A tyrosine on a helix, with a ring to pack against and a hydroxyl to hydrogen-bond with, marked this site on a ribosomal protein L7Ae/L30e/S12e/Gadd45 domain-containing protein from Thermoprotei. The binder was a 118-residue nanobody, numbered sequentially along its chain. Structures and binding outcomes alike were computed, with no affinity measurements behind them.

Target sequence: MVRGMSWYVNYLANTLRRKYGVLGRVAARYVKAGFSVRVLKDVIVAQGKGMKYVITAAENPKEAVRLGSRVIEVAGKLGGVPVVALYGRARWGPIIGELRGIGVRVKLVRG

Starting nanobody: EVQLQESGGGLVQAGGSLRLSCAASGSILSSNIVGWYRQAPGKQREVVAVIRSNGSTSYVDSVKGRFTISRDNAKNTVYLQMNSLKPEDTAVYYCNVAELGGGFFLEWGKGTLVTVSS

Co-folded model of the target and the binder:
């Protein structure tokens, strides 16, 4: 429960969801967690709690490895931790090990 | 990258006043939503006051009539005037800037501590 912040944070979160689809829904979670957040094309930069995360979002396993490789490149340039958010209810099991094997953190986001 | 610098915090007796400042590089504050937030020990961060690009303001009920948010466009600075301070106002105060147009960003400052003693 977020008292006192709920109207403003909800306004920002709703704006993100409307404008950026799934990437926006993932970004909204970082906004609600108190991070500084920027949306850069197809990645999110979230900064807070002493960490900088560079996040992309995959909606299916077919795109997840490609997005993992891209987010590693972007995170290297920005000096952040690369993350792929696996959004939705696809069968993620086979892909998680592959993503971790190339050095990407994996975050499951049920939607 | 936007950087925010809060200042003006400190120790003050109940009934006293403080003026907090939030300065940013460039003209970013005049064209965006700027807010003041606070976080008391053991509590979640809460919005205190917001000033929008069109100058409209909003306040949490507990500070209405005591706190005033304002902007100085020449200095690219947003202020929070805090009068009639109470021990319940003790918190770390953060400013925050949000851009909702072209490309989204939300940036938090590092915070300034306000302690109100009995």
């Amino acid at each position: 429960m977020v008292r006192g912040m709920s109207w403003y944070v909800n306004y920002l979160a709703n704006t993100l969801r409307r404008k950026y689809g799934v990437l926006g829904r993932v970004a909204a979670r970082y906004v609600k967690a108190g991070f500084s957040v920027r949306v850069l094309k197809d990645v999110i930069v979230a900064q807070g709690k002493g960490m900088k995360y560079v996040i992309t979002a995959a909606e299916n396993p077919k795109e997840a490895v490609r997005l993992g490789s891209r987010v590693i490149e972007v995170a290297g340039k920005l000096g952040g931790v690369p993350v792929v958010a696996l959004y939705g209810r696809a069968r993620w099991g086979p892909i998680i090990g592959e993503l971790r094997g190339i050095g990407v953190r994996v975050k499951l986001v049920r939607g | 990258e936007v950087q925010l610098q809060e200042s003006g915090g400190g120790l003050v007796q109940a009934g006293g006043s403080l003026r907090l400042s939030c300065a940013a590089s460039g003209s970013i504050l005049s064209s965006n939503i700027v807010g003041w937030y606070r976080q008391a020990p053991g509590k979640q961060r809460e919005v205190v006051a917001v000033i929008r690009s069109n100058g409209s303001t909003s306040y949490v009920d507990s500070v209405k009539g005591r706190f005033t948010i304002s902007r100085d466009n020449a200095k690219n600075t947003v202020y929070l005037q805090m009068n009639s301070l109470k021990p319940e106002d003790t918190a770390v105060y953060y400013c925050n800037v949000a851009e909702l147009g072209g490309g989204f960003f939300l940036e938090w400052g590092k915070g300034t501590l306000v302690t109100v003693s009995s």

That tyrosine, the target's Y8, met the binder's I33, Y37 and N96. Nearby, the binder's CDR3 ran along the target strand containing V37 and V39. Each step was compared with the reference, the best design so far, which was initially the starting nanobody.

## Step 1: Three amide side chains

R52->Q + L100->Q + F105->N was predicted to impair binding severely. In CDR3, L100 had packed against the target's Y11 and L12, and F105 against its R38. The replacements only brushed the target, Q100 at Y11 and T15 and N105 at S36, while CDR2 position 52 remained marginal. Losing nonpolar surface probably outweighed the new packing of binder I33 on target Y11 and binder Q44 on target R3.

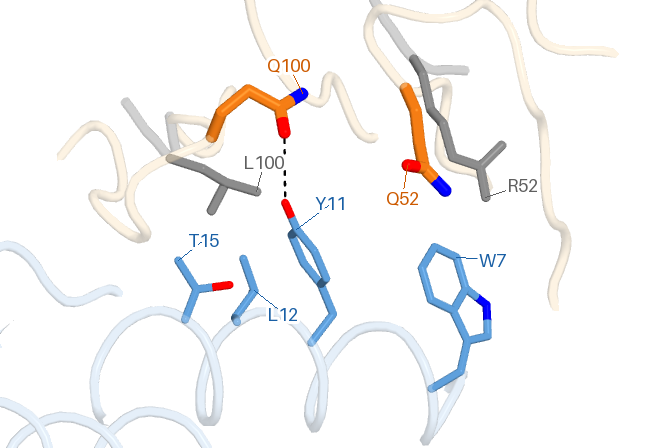
L100->Q and R52->Q near target W7, Y11, L12 and T15, with old side chains gray, new ones orange and target residues blue. These views use one predicted model apiece and draw its polar contacts as dashes; some don't hold up in repeat predictions, and the text doesn't count them.

## Step 2: Positions 50, 52 and 96

With V50->Y + R52->I + N96->W, predicted affinity decreased. V50 in CDR2 had packed on target W7, but neither Y50 nor I52 kept a steady contact. In CDR3, W96 replaced the asparagine's hydrogen bond to target Y8 with packing, and the binder's framework Y37 lost its own hold on Y8. The larger rings may have fitted this patch poorly.

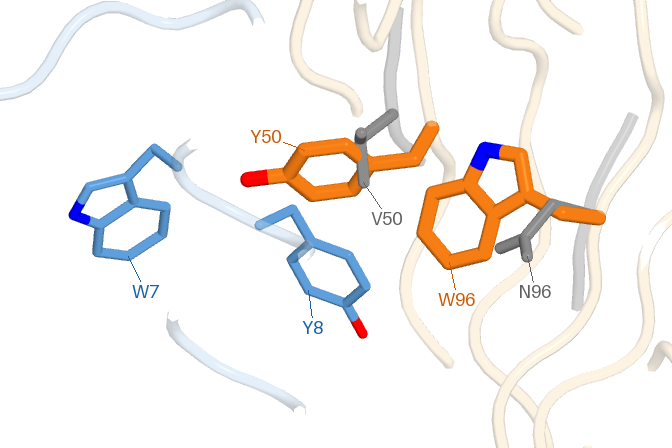
V50->Y and N96->W beside target W7 and Y8.

## Step 3: The far end of CDR3

F104->W + L106->M + E107->H produced a large decrease in predicted affinity. F104 had reached both the target's helical L16, Y20 and V31 and its strand residues V37 and V39. W104 kept the backbone bond to V39 but packed only on L12, T15, L16 and Y20. M106 retained target V31 and bonded to S36, yet lost the leucine's packing on L12 and backbone pairing with V37. H107 had no steady partner. Together, the changes apparently loosened the loop's grip on the strand.

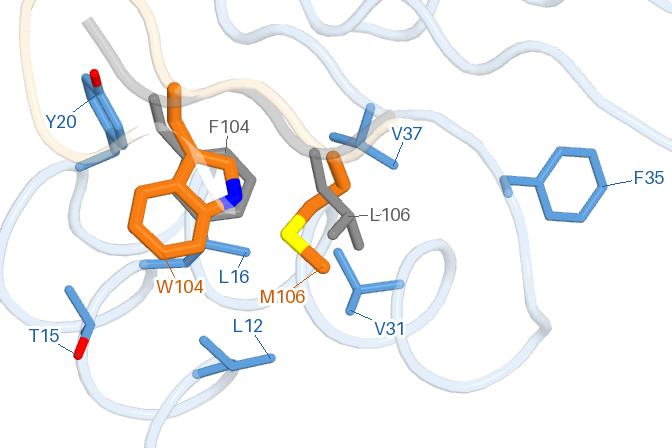
F104->W and L106->M among target L12, L16, Y20, V31 and V37.

## Step 4: Positions 100, 103 and 106

L100->I + G103->W + L106->V was predicted to impair binding greatly. No reliable pose emerged, so the new contacts were unknown. Both leucines had packed on target L12, and their replacements branch closer to the backbone, changing their shape and reach. Tryptophan also added bulk where a flexible glycine had skimmed target K19 and Y20. Any of these could have contributed.

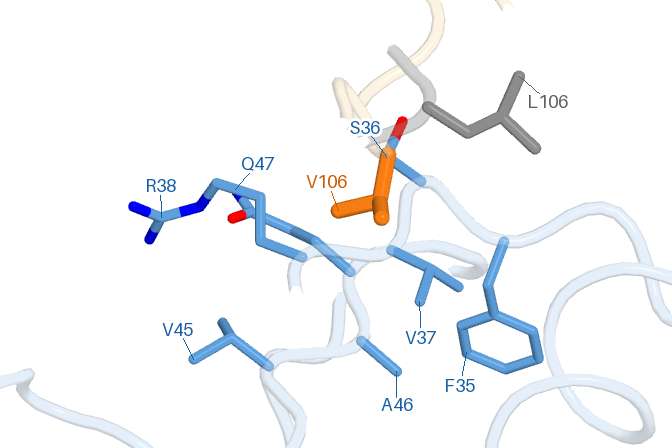
L106->V near target S36, V37 and R38, with the variant laid onto the reference pose.

## Step 5: One alanine and two rings

Predicted affinity fell sharply with V50->A + N96->Y + E107->F. The model could not place this variant with confidence. Alanine offered less surface to target W7, and tyrosine replaced the compact amide that had bonded to target Y8, both plausible costs. E107 had only grazed target S36.

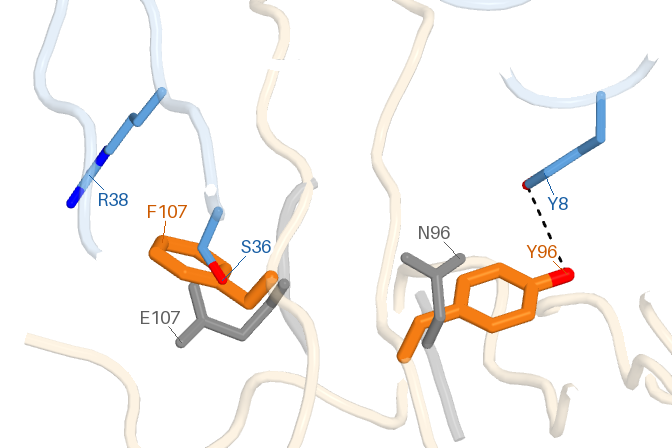
N96->Y and E107->F with target Y8, S36 and R38.

## Step 6: Two CDR2 serines

S53->I + S58->D was predicted to impair binding. Position 53 had no steady contact before or after, and D58 lost the serine's faint touch on target W7. Such small contact changes did not explain the outcome.

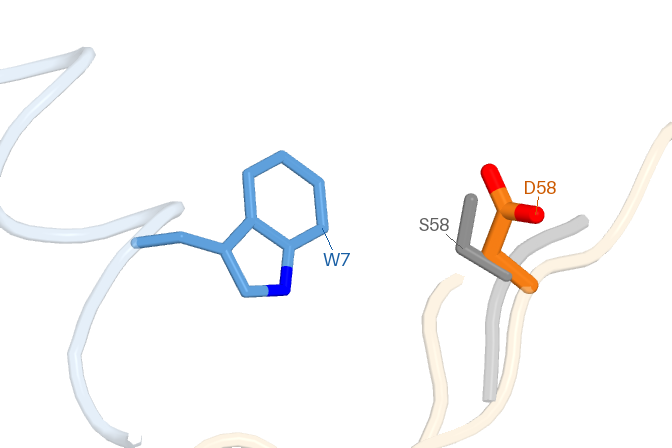
S58->D near target W7.

## Step 7: Smaller side chains in CDR3

For A98->G + F104->V, predicted affinity decreased steeply, and the binding geometry became uncertain. A98 had lightly touched target Y8 and L12, whereas F104 had filled a hydrophobic pocket between helix and strand. Valine was probably too short to span it, although glycine may also have made the loop floppier.

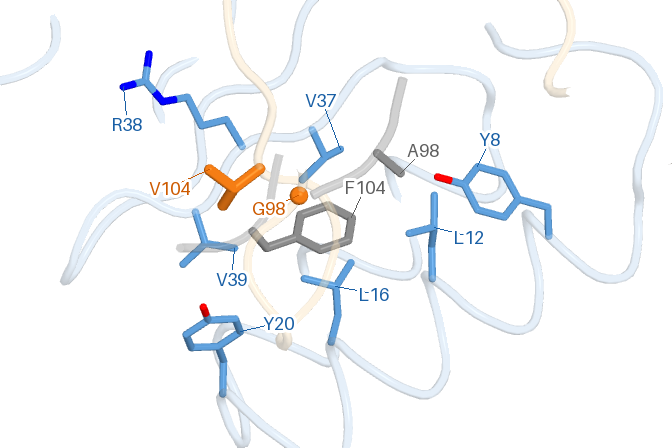
F104->V and A98->G with target Y8, L12, L16, Y20, V37 and V39.

## Step 8: Positions 33 and 106

I33->V + L106->D was predicted to impair binding heavily, and yielded no trustworthy pose. Valine shortened a CDR1 side chain that had packed on target Y8. Aspartate put a charge where leucine had lain against target L12 and V31. Burying a carboxylate among nonpolar groups is usually costly, making it the likelier culprit.

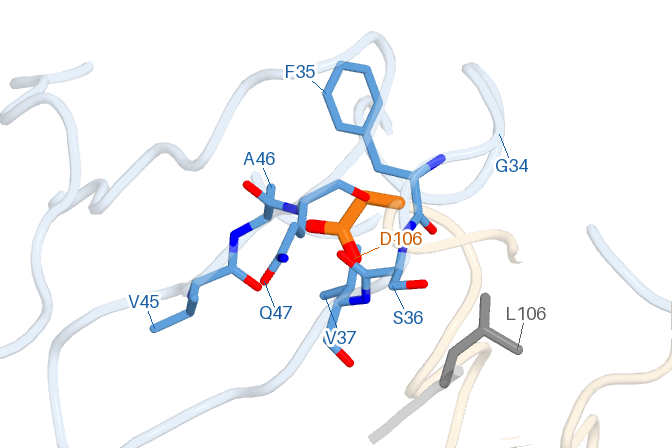
L106->D near target F35, S36 and V37, with the variant laid onto the reference pose.

## Step 9: Positions 52 and 102

R52->V + G102->Q left predicted affinity essentially unchanged. The arginine's glancing contact with target W7 disappeared, as did the glycine's backbone hydrogen bond to target K19, and neither replacement found a steady partner. Both contacts therefore looked dispensable, perhaps because they were exposed to water. The reference stayed in place.

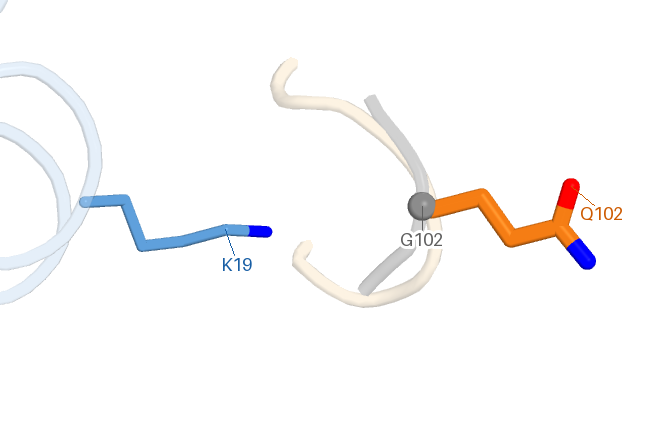
G102->Q beside target K19.

## Step 10: Positions 33 and 104

A large drop in predicted affinity followed I33->V + F104->I. The complex could not be modelled reliably. Isoleucine is hydrophobic but lacks the broad, flat ring that had reached from target Y20 to V37, so shape may have mattered here. As in step 8, the shorter V33 could have shared the blame.

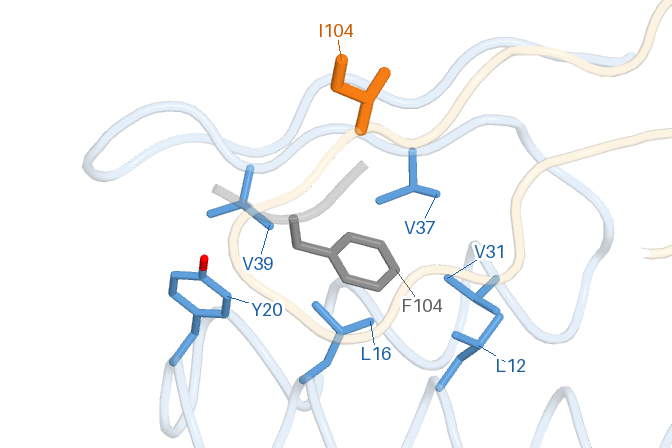
F104->I among target L16, Y20, V31, V37 and V39, with the variant laid onto the reference pose.

## Step 11: Positions 104 and 106

F104->L + L106->P was predicted to impair binding drastically. Again, no dependable pose was found. The original residues had paired, backbone to backbone, with target V39 and V37. Proline lacks an amide hydrogen and suits such strand pairing poorly, while leucine at 104 gave up the aromatic ring.

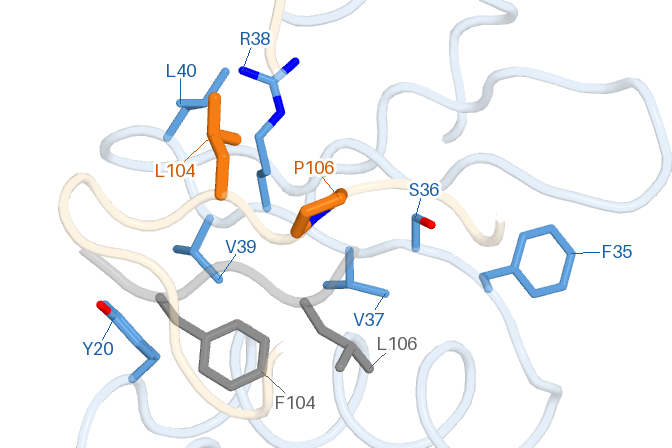
F104->L and L106->P along target V37, R38 and V39, with the variant laid onto the reference pose.

## Step 12: Positions 50, 96 and 107

Predicted affinity decreased with V50->I + N96->D + E107->Y. I50 packed on target Y8 as well as W7, and Y107 gained a hydrogen bond to target R38. However, D96 only skimmed Y8, losing the asparagine's hydrogen bond. The added contacts may not have repaid that loss and the cost of a charge beside the ring.

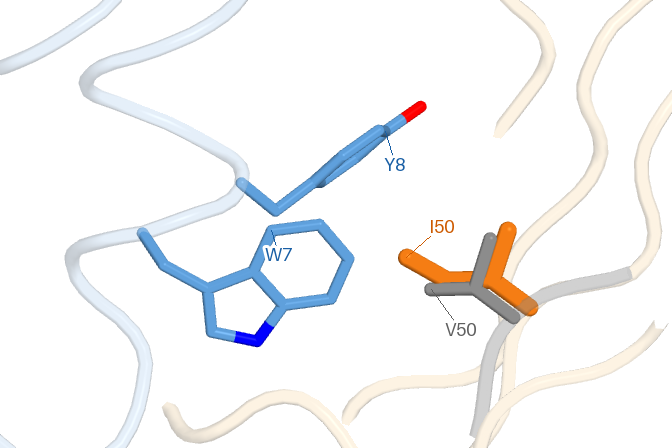
V50->I beside target W7 and Y8.

## Step 13: Positions 98, 102 and 107

A98->Y + G102->V + E107->L was predicted to impair binding. Y98 packed on target Y8 and L12 and hydrogen-bonded to Y8, far more than alanine had done. V102 lost the backbone bond to target K19, and L107 remained marginal at target S36. Elsewhere, the binder's I33, L100 and W108 lost contacts with target Y8, L12 and G34, respectively. The bulky tyrosine might have displaced its neighbors, but its effect was not isolated.

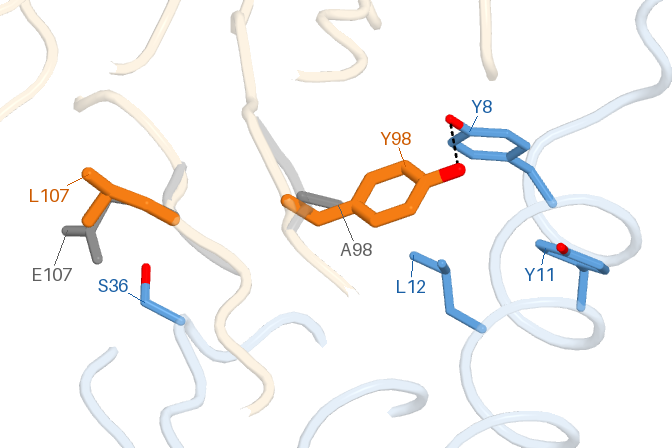
A98->Y and E107->L with target Y8, Y11, L12 and S36.

## Step 14: Positions 96 and 105

N96->D + F105->Y decreased predicted affinity. The pose shifted, with D96 trading the hydrogen bond to target Y8 for a salt bridge to target R38. Y105 kept R38 and also packed on target L40, V45 and L78. Other contacts appeared too, but the binder's Y37, L100 and G101 let go of target Y8, L12 and K19, respectively. The new arrangement apparently did not make up for the contacts lost along the helix.

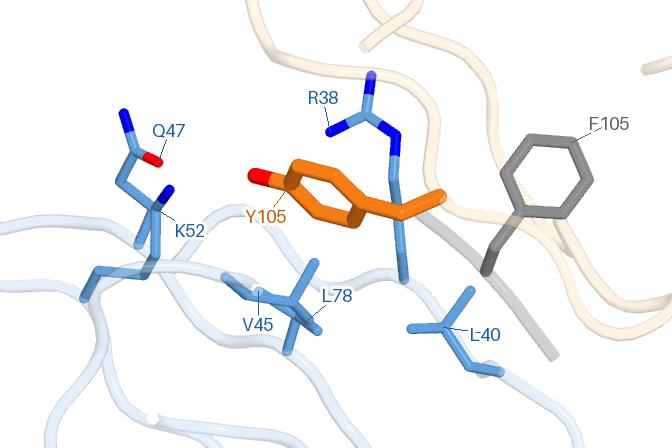
F105->Y near target R38, L40, V45 and L78, with the old binder laid onto the new pose.

## Step 15: Positions 58, 98 and 101

S58->D + A98->L + G101->R was predicted to improve binding. Where serine had grazed target W7, D58 hydrogen-bonded to the backbone of target M1 and packed on M1 and V2. L98 turned a light touch into packing on target L12. R101 only brushed target K19, but binder G103 took over the backbone bond to that lysine.

The three contacts lost elsewhere in step 13 disappeared here too, so their loss alone could not explain that result. Leucine plausibly matched the nonpolar surface at L12 better than glycine, alanine or tyrosine. D58 had made no steady contact in step 6, suggesting that its role depended on context. All three substitutions entered the new reference, with none individually proven responsible.

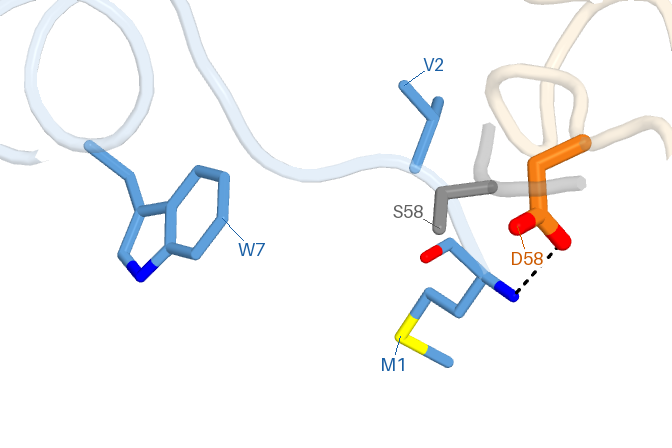
S58->D near target M1, V2 and W7.

## Step 16: Positions 53 and 99

Against the new reference, S53->I + E99->V was predicted to impair binding. Neither position held a steady contact before or after, yet the pose shifted. The binder's Y37, V47 and D58 lost contacts with target M5, V2 and M1, respectively, while new ones formed at target Y8, F35 and S36. S53->I had also appeared in step 6, hinting at an indirect cost, though it was never tested alone.

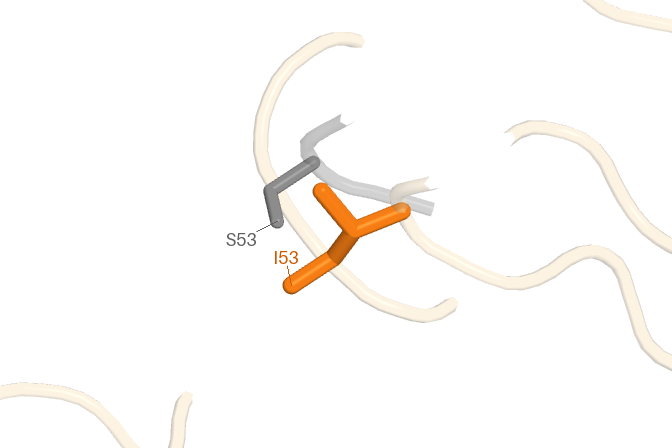
S53->I, with no target residue close enough to be drawn.

## Step 17: Two CDR1 neighbors

With S31->T + N32->G, predicted affinity increased. Neither position touched the target steadily in either form, although binder F104 gained packing on target L12. Glycine may have let CDR1 settle differently beside CDR3, but the contacts did not establish a cause. Both substitutions were carried forward.

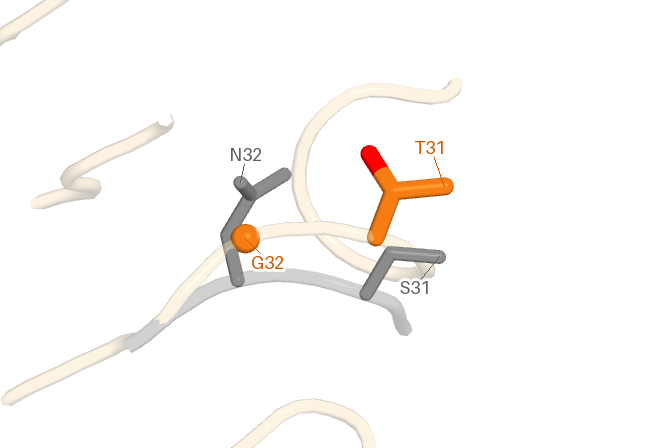
S31->T and N32->G, with no target residue near enough to be shown.

## What the predictions favored

The best design combined steps 15 and 17, carrying S31->T + N32->G + S58->D + A98->L + G101->R. Its predicted affinity was far higher than at the start, and its interface was modelled with confidence.

Final nanobody: EVQLQESGGGLVQAGGSLRLSCAASGSILSTGIVGWYRQAPGKQREVVAVIRSNGSTDYVDSVKGRFTISRDNAKNTVYLQMNSLKPEDTAVYYCNVLELRGGFFLEWGKGTLVTVSS

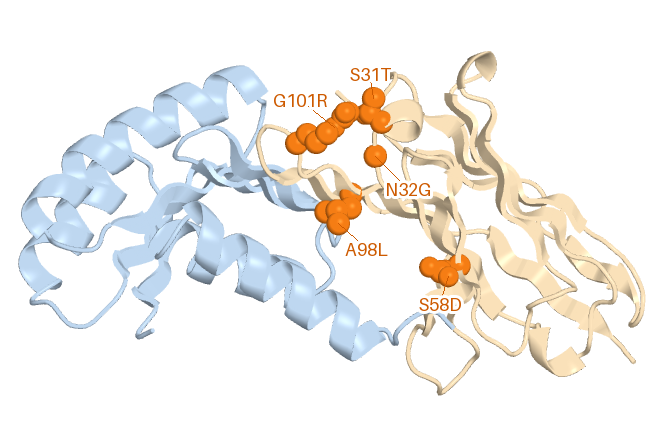
The whole final complex, with the target pale blue, the binder pale orange and side chains that differ from the start as orange spheres.

The predictions favored a CDR3 that paired with the target's V37 and V39 backbone, placing phenylalanine at 104 in the pocket lined by target L12, L16, Y20, V31, V37 and V39, and leucine at 106 against target V31. Every variant altering either position fared far worse, though always with other substitutions present.

Along the helix, the favored binder offered a neutral amide at 96 to target Y8, leucine at 98 to target L12, leucine at 100 to target Y11 and T15, and backbone hydrogen bonds to target K19. Its F105 lay on target R38. Its framework Y37, V47 and W108 covered target M5 with nonpolar surface, D58 rested on target V2, and E1 formed a salt bridge with target K52.

The predictions argued against resizing F104, putting charge or proline at 106, putting aspartate or large rings at 96, and trading the nonpolar side chains at 100 and 105 for amides. Positions 52 and 102 looked more tolerant. Extra contacts did not ensure higher predicted affinity, and both improvements left N96, F104 and L106 in place.